Substitutions in an antibody Fv against ribonuclease VapC

A glutamine in a short loop between helices was the landmark of this site, contacted by both chains of the starting antibody. It belonged to the target, ribonuclease VapC from an unclassified member of the Halobacteriales. All structures and changes in binding described here were computed, not measured.

The target sequence, possibly one domain of the protein: MKLLLDTNTLIASISEQNAAAERLLDADHDFCVALLSLMELRTVLTKKKQLEQSRVEQIIDGIAARTDVYALEREDALRAYRRQTDTLLYPIDCLLFSLADGIDAELVTFDTELQDAGAVAPGAVS

The starting Fv: VH: QVQLVQSGAEVKKPGASVKLSCKASGFFDFIPDISWVRQAPGQGLEWMGEIKQFEPITNYAQKFQGRVTITADTSTSTAYMELSSLRSEDTAVYYCARIALDLESDDDDPPTYFLGSWGQGTLVTVSS VL: DIQMTQSPSSLSASVGDKVTITCHASQGISNYLAWYQQKPGKAPKPLIYAASKLQSGVPSRFSGGGSGADYTLTISSLQPEDFATYYCQQNYNTPWTFGQGTKVEIK

Co-folded model of the target and the binder:
Amino acid sequence: MKLLLDTNTLIASISEQNAAAERLLDADHDFCVALLSLMELRTVLTKKKQLEQSRVEQIIDGIAARTDVYALEREDALRAYRRQTDTLLYPIDCLLFSLADGIDAELVTFDTELQDAGAVAPGAVS
Amino acid sequence: QVQLVQSGAEVKKPGASVKLSCKASGFFDFIPDISWVRQAPGQGLEWMGEIKQFEPITNYAQKFQGRVTITADTSTSTAYMELSSLRSEDTAVYYCARIALDLESDDDDPPTYFLGSWGQGTLVTVSS
Amino acid sequence: DIQMTQSPSSLSASVGDKVTITCHASQGISNYLAWYQQKPGKAPKPLIYAASKLQSGVPSRFSGGGSGADYTLTISSLQPEDFATYYCQQNYNTPWTFGQGTKVEIK
């Protein structure tokens, strides 16, 4: 399956602390990541988890080498505006849904509000 | 989940060297931060040293300083431990273990490490 | 080096018993402590990290506590599969020393 991973799913999968995320990444899927999610991941690892810059760069590079990385395009933003007017989701979440739709991928997340809006939990991916 | 597969058992004479390998596989096999831990027959666990590839840092227990060399090859996702000047008391099972980082907790100020995935162990026997 | 001393070195208990193992560090280690379980012929596996946090997949009957230099591993209701040797390890300062181990035998 083609799966767009959010930042929290990436964090859970790095740490050997979340079995659902680990099983997801061991399965044979096409993994995609938004460029903005890699930027957010870098910020979390450096600022909240206080990892050394060189180690964080290695993690980001490794994920990028093993996934298809997508930058948001103008059309993604236009679709996100339409979605945002119909929901109470944050703008970033609407952008992720819009990107997933544009690349024909399922958005994967632990966030239950996003799951209620159509995303898939990591443990629910077959 | 990272899986660690170690090289096979070794029989060595005193004064020789041994070099063991530990190959990582899985989605995150490109993060090869590894500790080496040994266990002599009927004894407890003894930490030997570590490599954190991308800092880069190696640390060795004082007991092994000068006899142990820990290396890694990121292109093959393999860590190595070489122990020289072997003695009979070096007879042990040697484990590699991945250094895992606690990323799930919001409460930790500094990073917390533990040994997550372990290899199956390699028996090294040193005898005349 | 930080010395880790476990107590007791061995114990026998019945299924359903509460078991407590202690680990004393030669200095304060600020909760940088992990617990491992090892069954005969197998590699150790992590149970507890950061003194009290449960590793993924570990049954909730295991818990960790303590602070400073003194830590505990508790099994609230011992099960037949808990027959093993348990090790504490400090990860405050290198070398990352282990305790001597505690063998838990099921009667």

Numbering runs sequentially along each chain. Binder residues are marked VH or VL, and unmarked residues are the target's.

That glutamine, Q17, hydrogen-bonded to VH D102, VL Y49 and the backbones of VH L103 and VH E104. Next door, E16 formed a salt bridge with VH R98. CDR-H1 covered a hydrophobic helical surface including I14, L25 and I59, while VH D29 paired with R66 and VH D33 with R55. Each trial was compared with the incumbent, the best design up to then.

In this binder, VH D33W/G116F/S117T was predicted to reduce binding. Tryptophan could not replace the salt bridge from VH D33 to R55, and the other substitutions added bulk beside E16, where VH S117 had made hydrogen bonds. The variant could not be placed reliably on the target, so both charge loss and crowding remained conjectures.

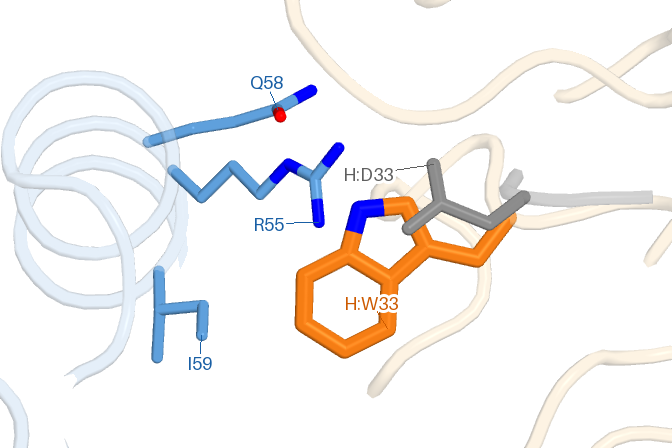
VH D33W is shown with target R55, Q58 and I59, the old side chain in gray, the new in orange and the target residues in blue. Each close-up shows one of several predicted models, with close polar atoms joined by dashes; only those that persist from model to model count as bonds in the text.

Once VH P110D was in the sequence, predicted affinity was essentially unchanged. This CDR-H3 proline had only grazed Q50, and aspartate found no lasting partner, so there was probably little to lose.

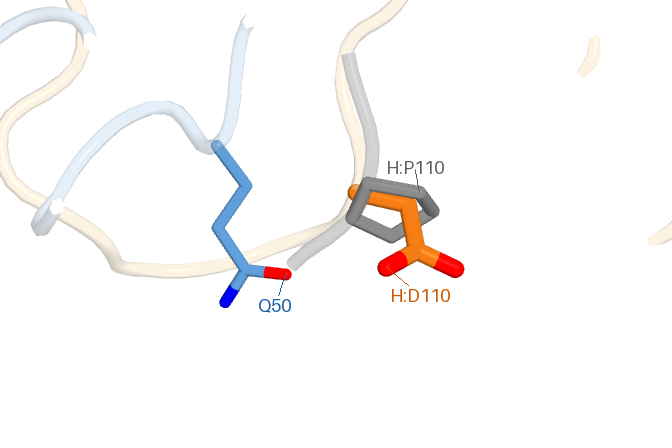
VH P110D is shown with target Q50.

In silico, VH P32L raised affinity for the target by a large margin. Neither residue made steady contact with the target, so contacts did not explain the gain. Proline restricts the backbone, and removing it may have let CDR-H1 settle more favorably. This design became the incumbent.

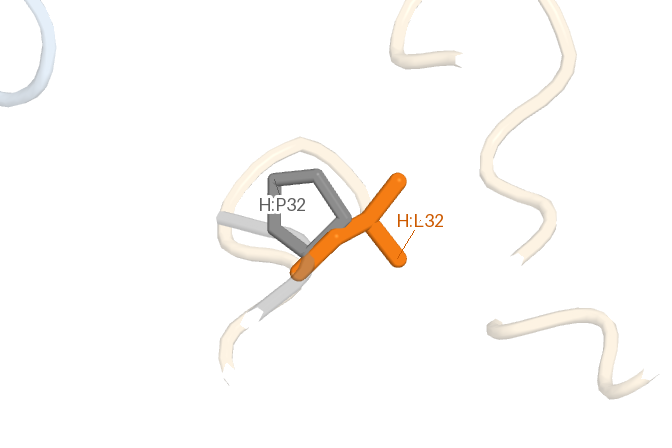
VH P32L is shown with no target residue close enough to draw.

In this binder, VH E104D with VL S56D was predicted to leave binding about the same. The shorter acid in CDR-H3 lost its backbone hydrogen bond and packing with Q17. In CDR-L2, aspartate added packing against Q17 and kept the contacts with N18 and the A19 backbone. The effects may have been small or may have cancelled, and neither substitution was kept.

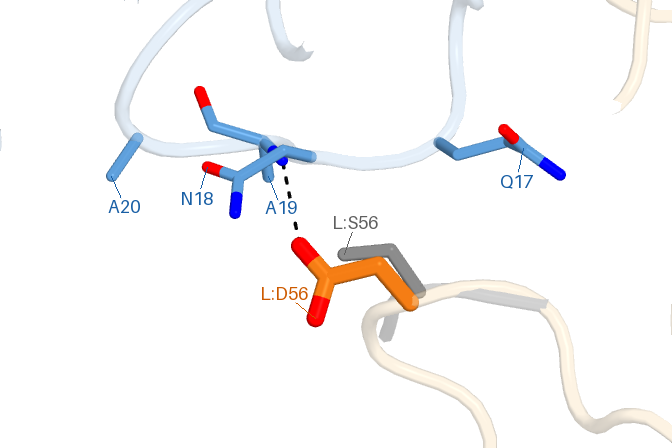
VL S56D is shown with target Q17, N18, A19 and A20.

Once VH F54H was in place, computed affinity hardly moved. Histidine preserved this CDR-H2 position's packing against R55 and Q58 and added S54, suggesting that a polar ring could also serve. Neighboring VH E55 lost a salt bridge to R55 and approached the like-charged E52, without evident net cost.

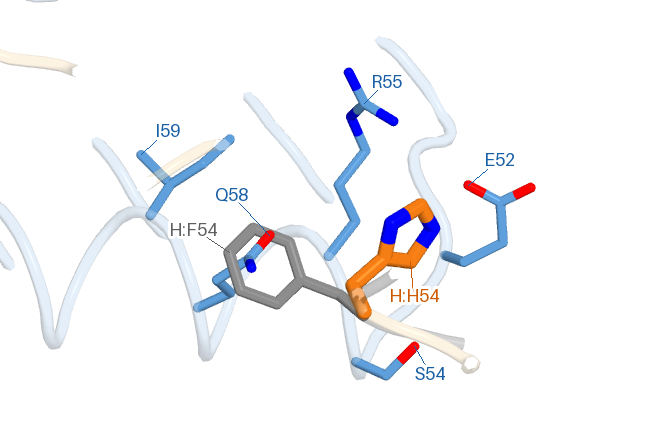
VH F54H is shown with target E52, S54, R55, Q58 and I59.

In silico, VH E104V did not appreciably alter affinity. Valine retained the packing and backbone hydrogen bond with Q17, neither of which required an acidic side chain.

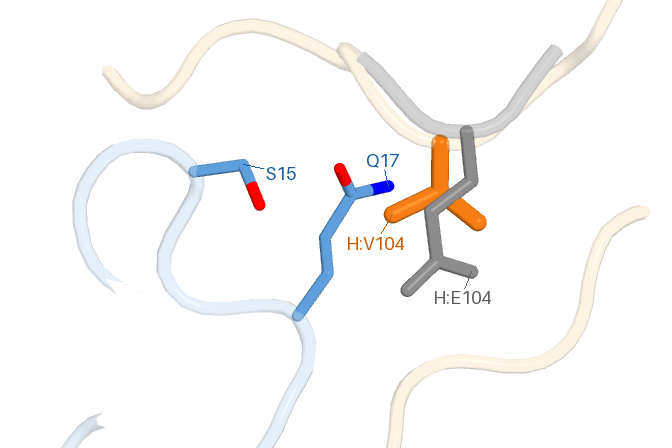
VH E104V is shown with target S15 and Q17.

In this binder, VH I31M had no clear effect on predicted binding. Flexible methionine nestled against I14 and I59, which the CDR-H1 isoleucine had only brushed, and VH Y113 gained a hydrogen bond to R55. The added contacts brought no advantage, and the incumbent stayed.

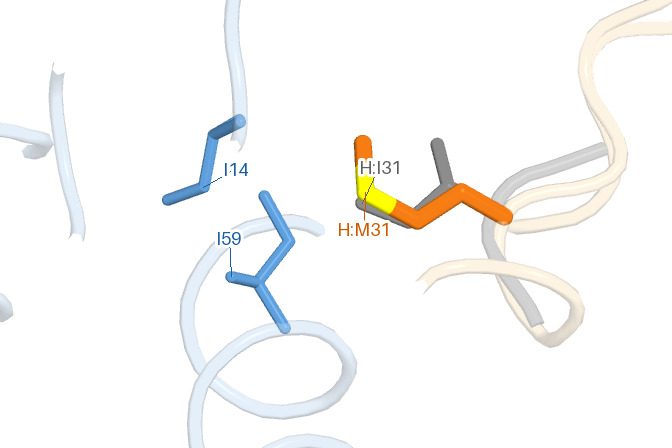
VH I31M is shown with target I14 and I59.

Once VH F27Y/Y113E/S117P was introduced, predicted affinity was lower. Tyrosine kept the CDR-H1 ring against L25, F31, R66 and T67 and added a hydrogen bond to the R66 backbone. Glutamate lost a marginal contact with L51. Proline, lacking both a hydroxyl and an amide hydrogen, gave up the hydrogen bonds from VH S117 to E16, and VH L103 lost its hold on I11 and Q17. The proline was a plausible cause, but was not tested alone.

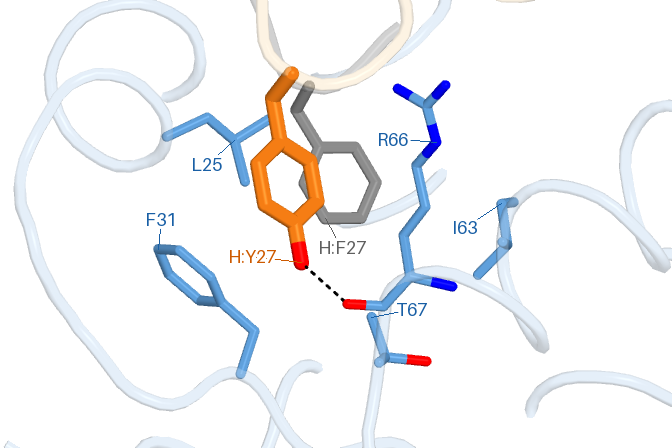
VH F27Y is shown with target L25, F31, I63, R66 and T67.

In silico, VH Q53S/A100Q/D106E raised affinity. In CDR-H3, alanine had simply rested against E16, whereas glutamine also hydrogen-bonded to the backbone of I14 and S15. An amide suits exposed backbone, which may explain the gain, although no substitution was isolated. The new serine in CDR-H2 only skimmed R55, and either acid at VH 106 stayed marginal to K49. VH F54 gained a backbone hydrogen bond to Q58, while VH Q1 lost those to E22 and D26. All three substitutions entered the incumbent.

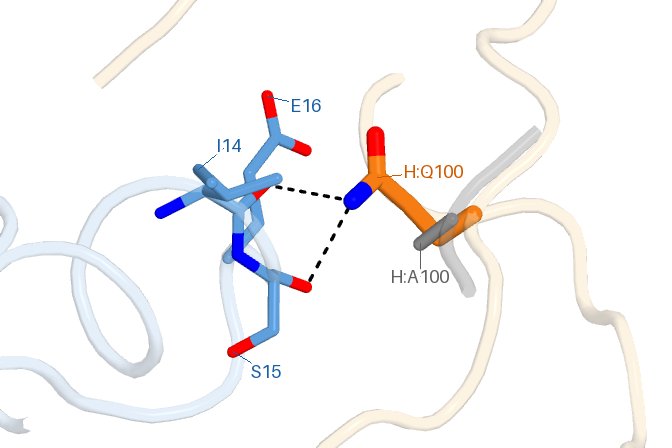
VH A100Q is shown with target I14, S15 and E16.

In this binder, VH D109G was not predicted to alter binding much. The CDR-H3 aspartate had lacked a steady partner, while glycine allowed a backbone hydrogen bond with K48. Nearby gains at K49 and L51 were perhaps offset by lost hydrogen bonds from VH Q100 to I14 and VH S117 to E16.

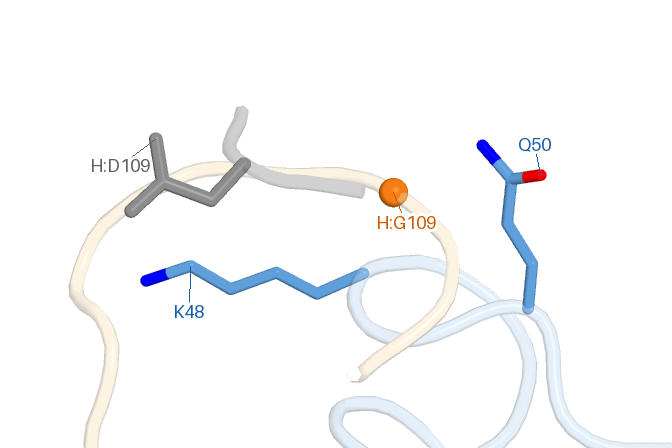
VH D109G is shown with target K48 and Q50, the old binder overlaid on the new pose.

Once VH G116S was in the sequence, modelled affinity stayed about level. Serine packed against and hydrogen-bonded to E16, which glycine had hardly reached. An extra bond to an already well-partnered carboxylate may have been worth little, and it was not carried forward.

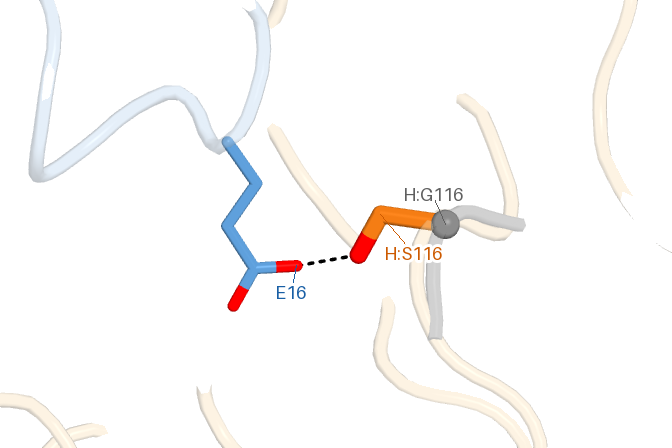
VH G116S is shown with target E16.

In silico, VH F28A/L101M increased affinity. The CDR-H1 phenylalanine had packed against S13, I14, L25 and I63, whereas alanine made only glancing contacts. However, VH F27 now reached S13 and VH I31 packed against I14, suggesting that the loop reseated once the ring was gone. Methionine kept leucine's contact with L51, while VH Q100 lost contacts with I14 and E16, and VH E104 its backbone bond to Q17. The credit could not be divided, and the pair joined the incumbent.

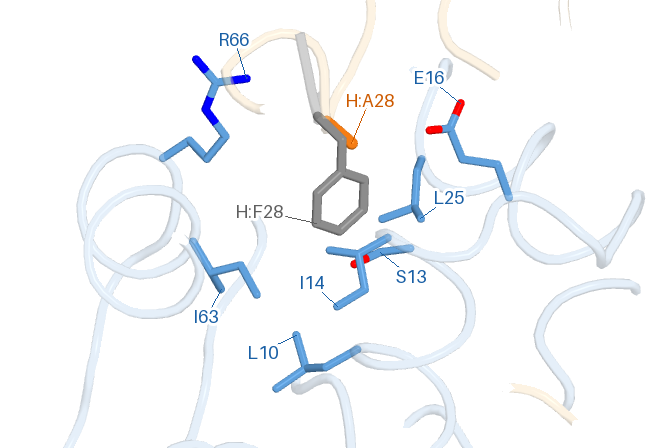
VH F28A is shown with target L10, S13, I14, E16, L25, I63 and R66.

In this binder, VH F54A/Q100K/P111E was predicted to weaken binding. Alanine still touched R55 and Q58, but without the backbone hydrogen bond to Q58. Lysine exchanged glutamine's bond to the S15 backbone for one to the E16 backbone, forming no salt bridge. Glutamate lost proline's packing against K49 and L51, and VH D102 lost its hydrogen bond to Q17. Any of these could have contributed, and the incumbent stood.

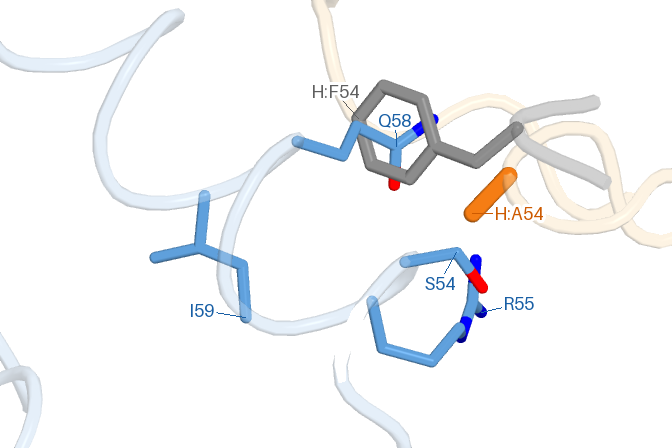
VH F54A is shown with target S54, R55, Q58 and I59.

Once VH A28H/E55W/E104N was introduced, computed affinity fell. Histidine hydrogen-bonded to S13 and packed against E16, but VH V2 lost its own contacts with E16. Tryptophan traded the R55 salt bridge for packing against S54. Asparagine gave up contacts with S15 and Q17 for a backbone bond to K49. Earlier variants had tolerated losing that salt bridge and changing VH E104, so the added bulk was a reasonable, unproven suspect.

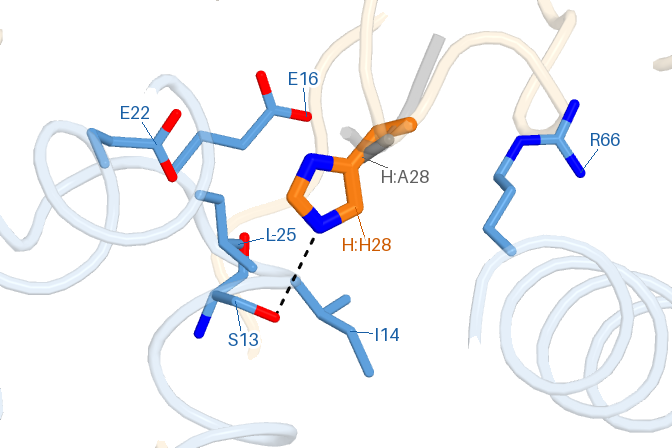
VH A28H is shown with target S13, I14, E16, E22, L25 and R66.

In silico, VH D102Y/E106D lowered affinity. Tyrosine packed against Q17 but lacked aspartate's hydrogen bond. Adjacent VH L103 reached I11 while losing I14, S15 and its backbone bond to Q17. Either acid at VH 106 merely grazed K48, so disruption around Q17 seemed the likelier cause.

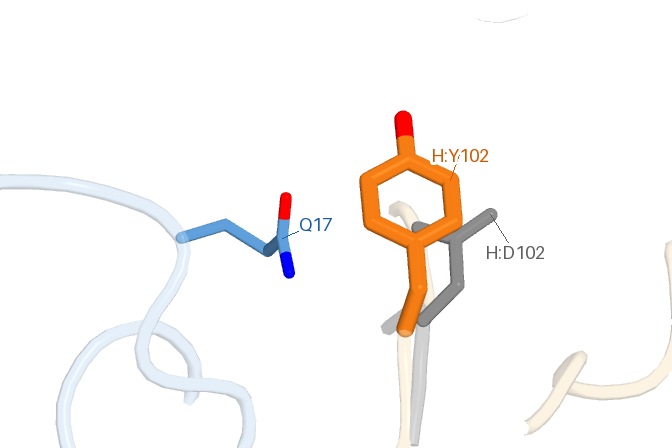
VH D102Y is shown with target Q17.

In this binder, VH S53G/P110F with VL S56Y reduced predicted binding. Glycine, like serine, scarcely touched R55. Phenylalanine lost the packing that proline now made with Q50, and tyrosine settled against A19, which the VL serine had only brushed. VH F54 and VH E55 lost contacts with R55, and the bond from VH D102 to Q17 disappeared again. These indirect losses may have mattered, but could not be traced to one substitution.

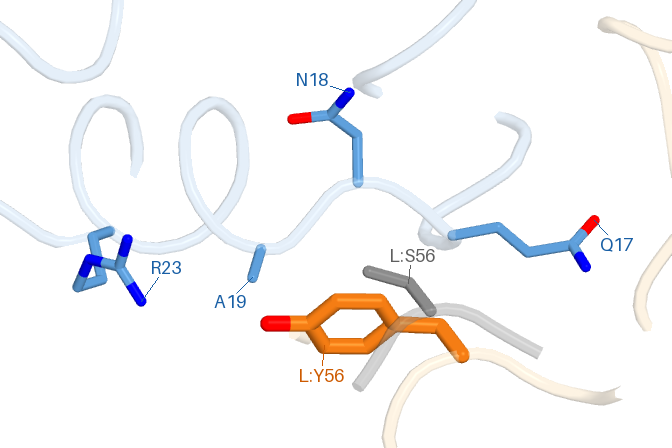
VL S56Y is shown with target Q17, N18, A19 and R23.

The best design overall carried VH F28A/P32L/Q53S/A100Q/L101M/D106E, with VL unchanged. It was predicted to bind far better than the start, and its interface was modelled with confidence.

Its sequence: VH: QVQLVQSGAEVKKPGASVKLSCKASGFADFILDISWVRQAPGQGLEWMGEIKSFEPITNYAQKFQGRVTITADTSTSTAYMELSSLRSEDTAVYYCARIQMDLESEDDDPPTYFLGSWGQGTLVTVSS VL: DIQMTQSPSSLSASVGDKVTITCHASQGISNYLAWYQQKPGKAPKPLIYAASKLQSGVPSRFSGGGSGADYTLTISSLQPEDFATYYCQQNYNTPWTFGQGTKVEIK

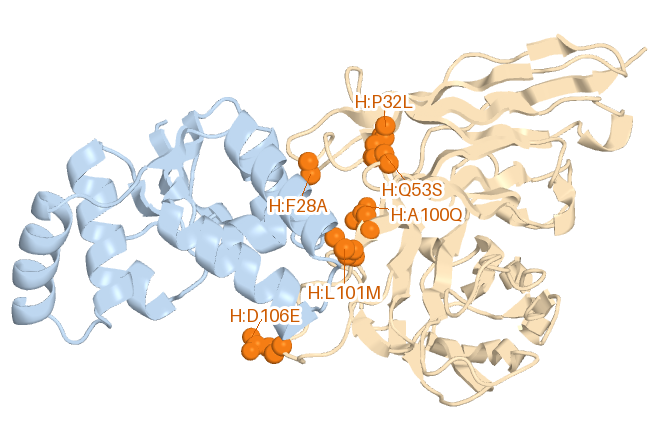
The final complex is shown with the target in pale blue, the binder in pale orange and side chains that differ from the start as orange spheres.

The predictions favored polar partners for the target's loop: aspartate at VH 102 and tyrosine at VL 49 for Q17, arginine at VH 98 for E16, and glutamine at VH 100 for the S15 backbone. The helices were covered by hydrophobic side chains, with VH F27 against L25 and F31, VH F30 against I59 and I63, and VH L103 against I14 and L45. Acids at VH 29 and VH 33 met R66 and R55, and a ring at VH 54 lay against R55 and Q58. Several of these positions were never varied, so their importance was inferred from contacts alone.

Leucine in place of proline at VH 32 was the only gain tied to a single substitution, and alanine at VH 28 was favored together with methionine at VH 101. The predictions argued against combinations that broke the VH D102 bond to Q17, replaced VH S117, or put large rings in place of the acids facing R55. Extra contacts alone did not reliably improve predicted binding.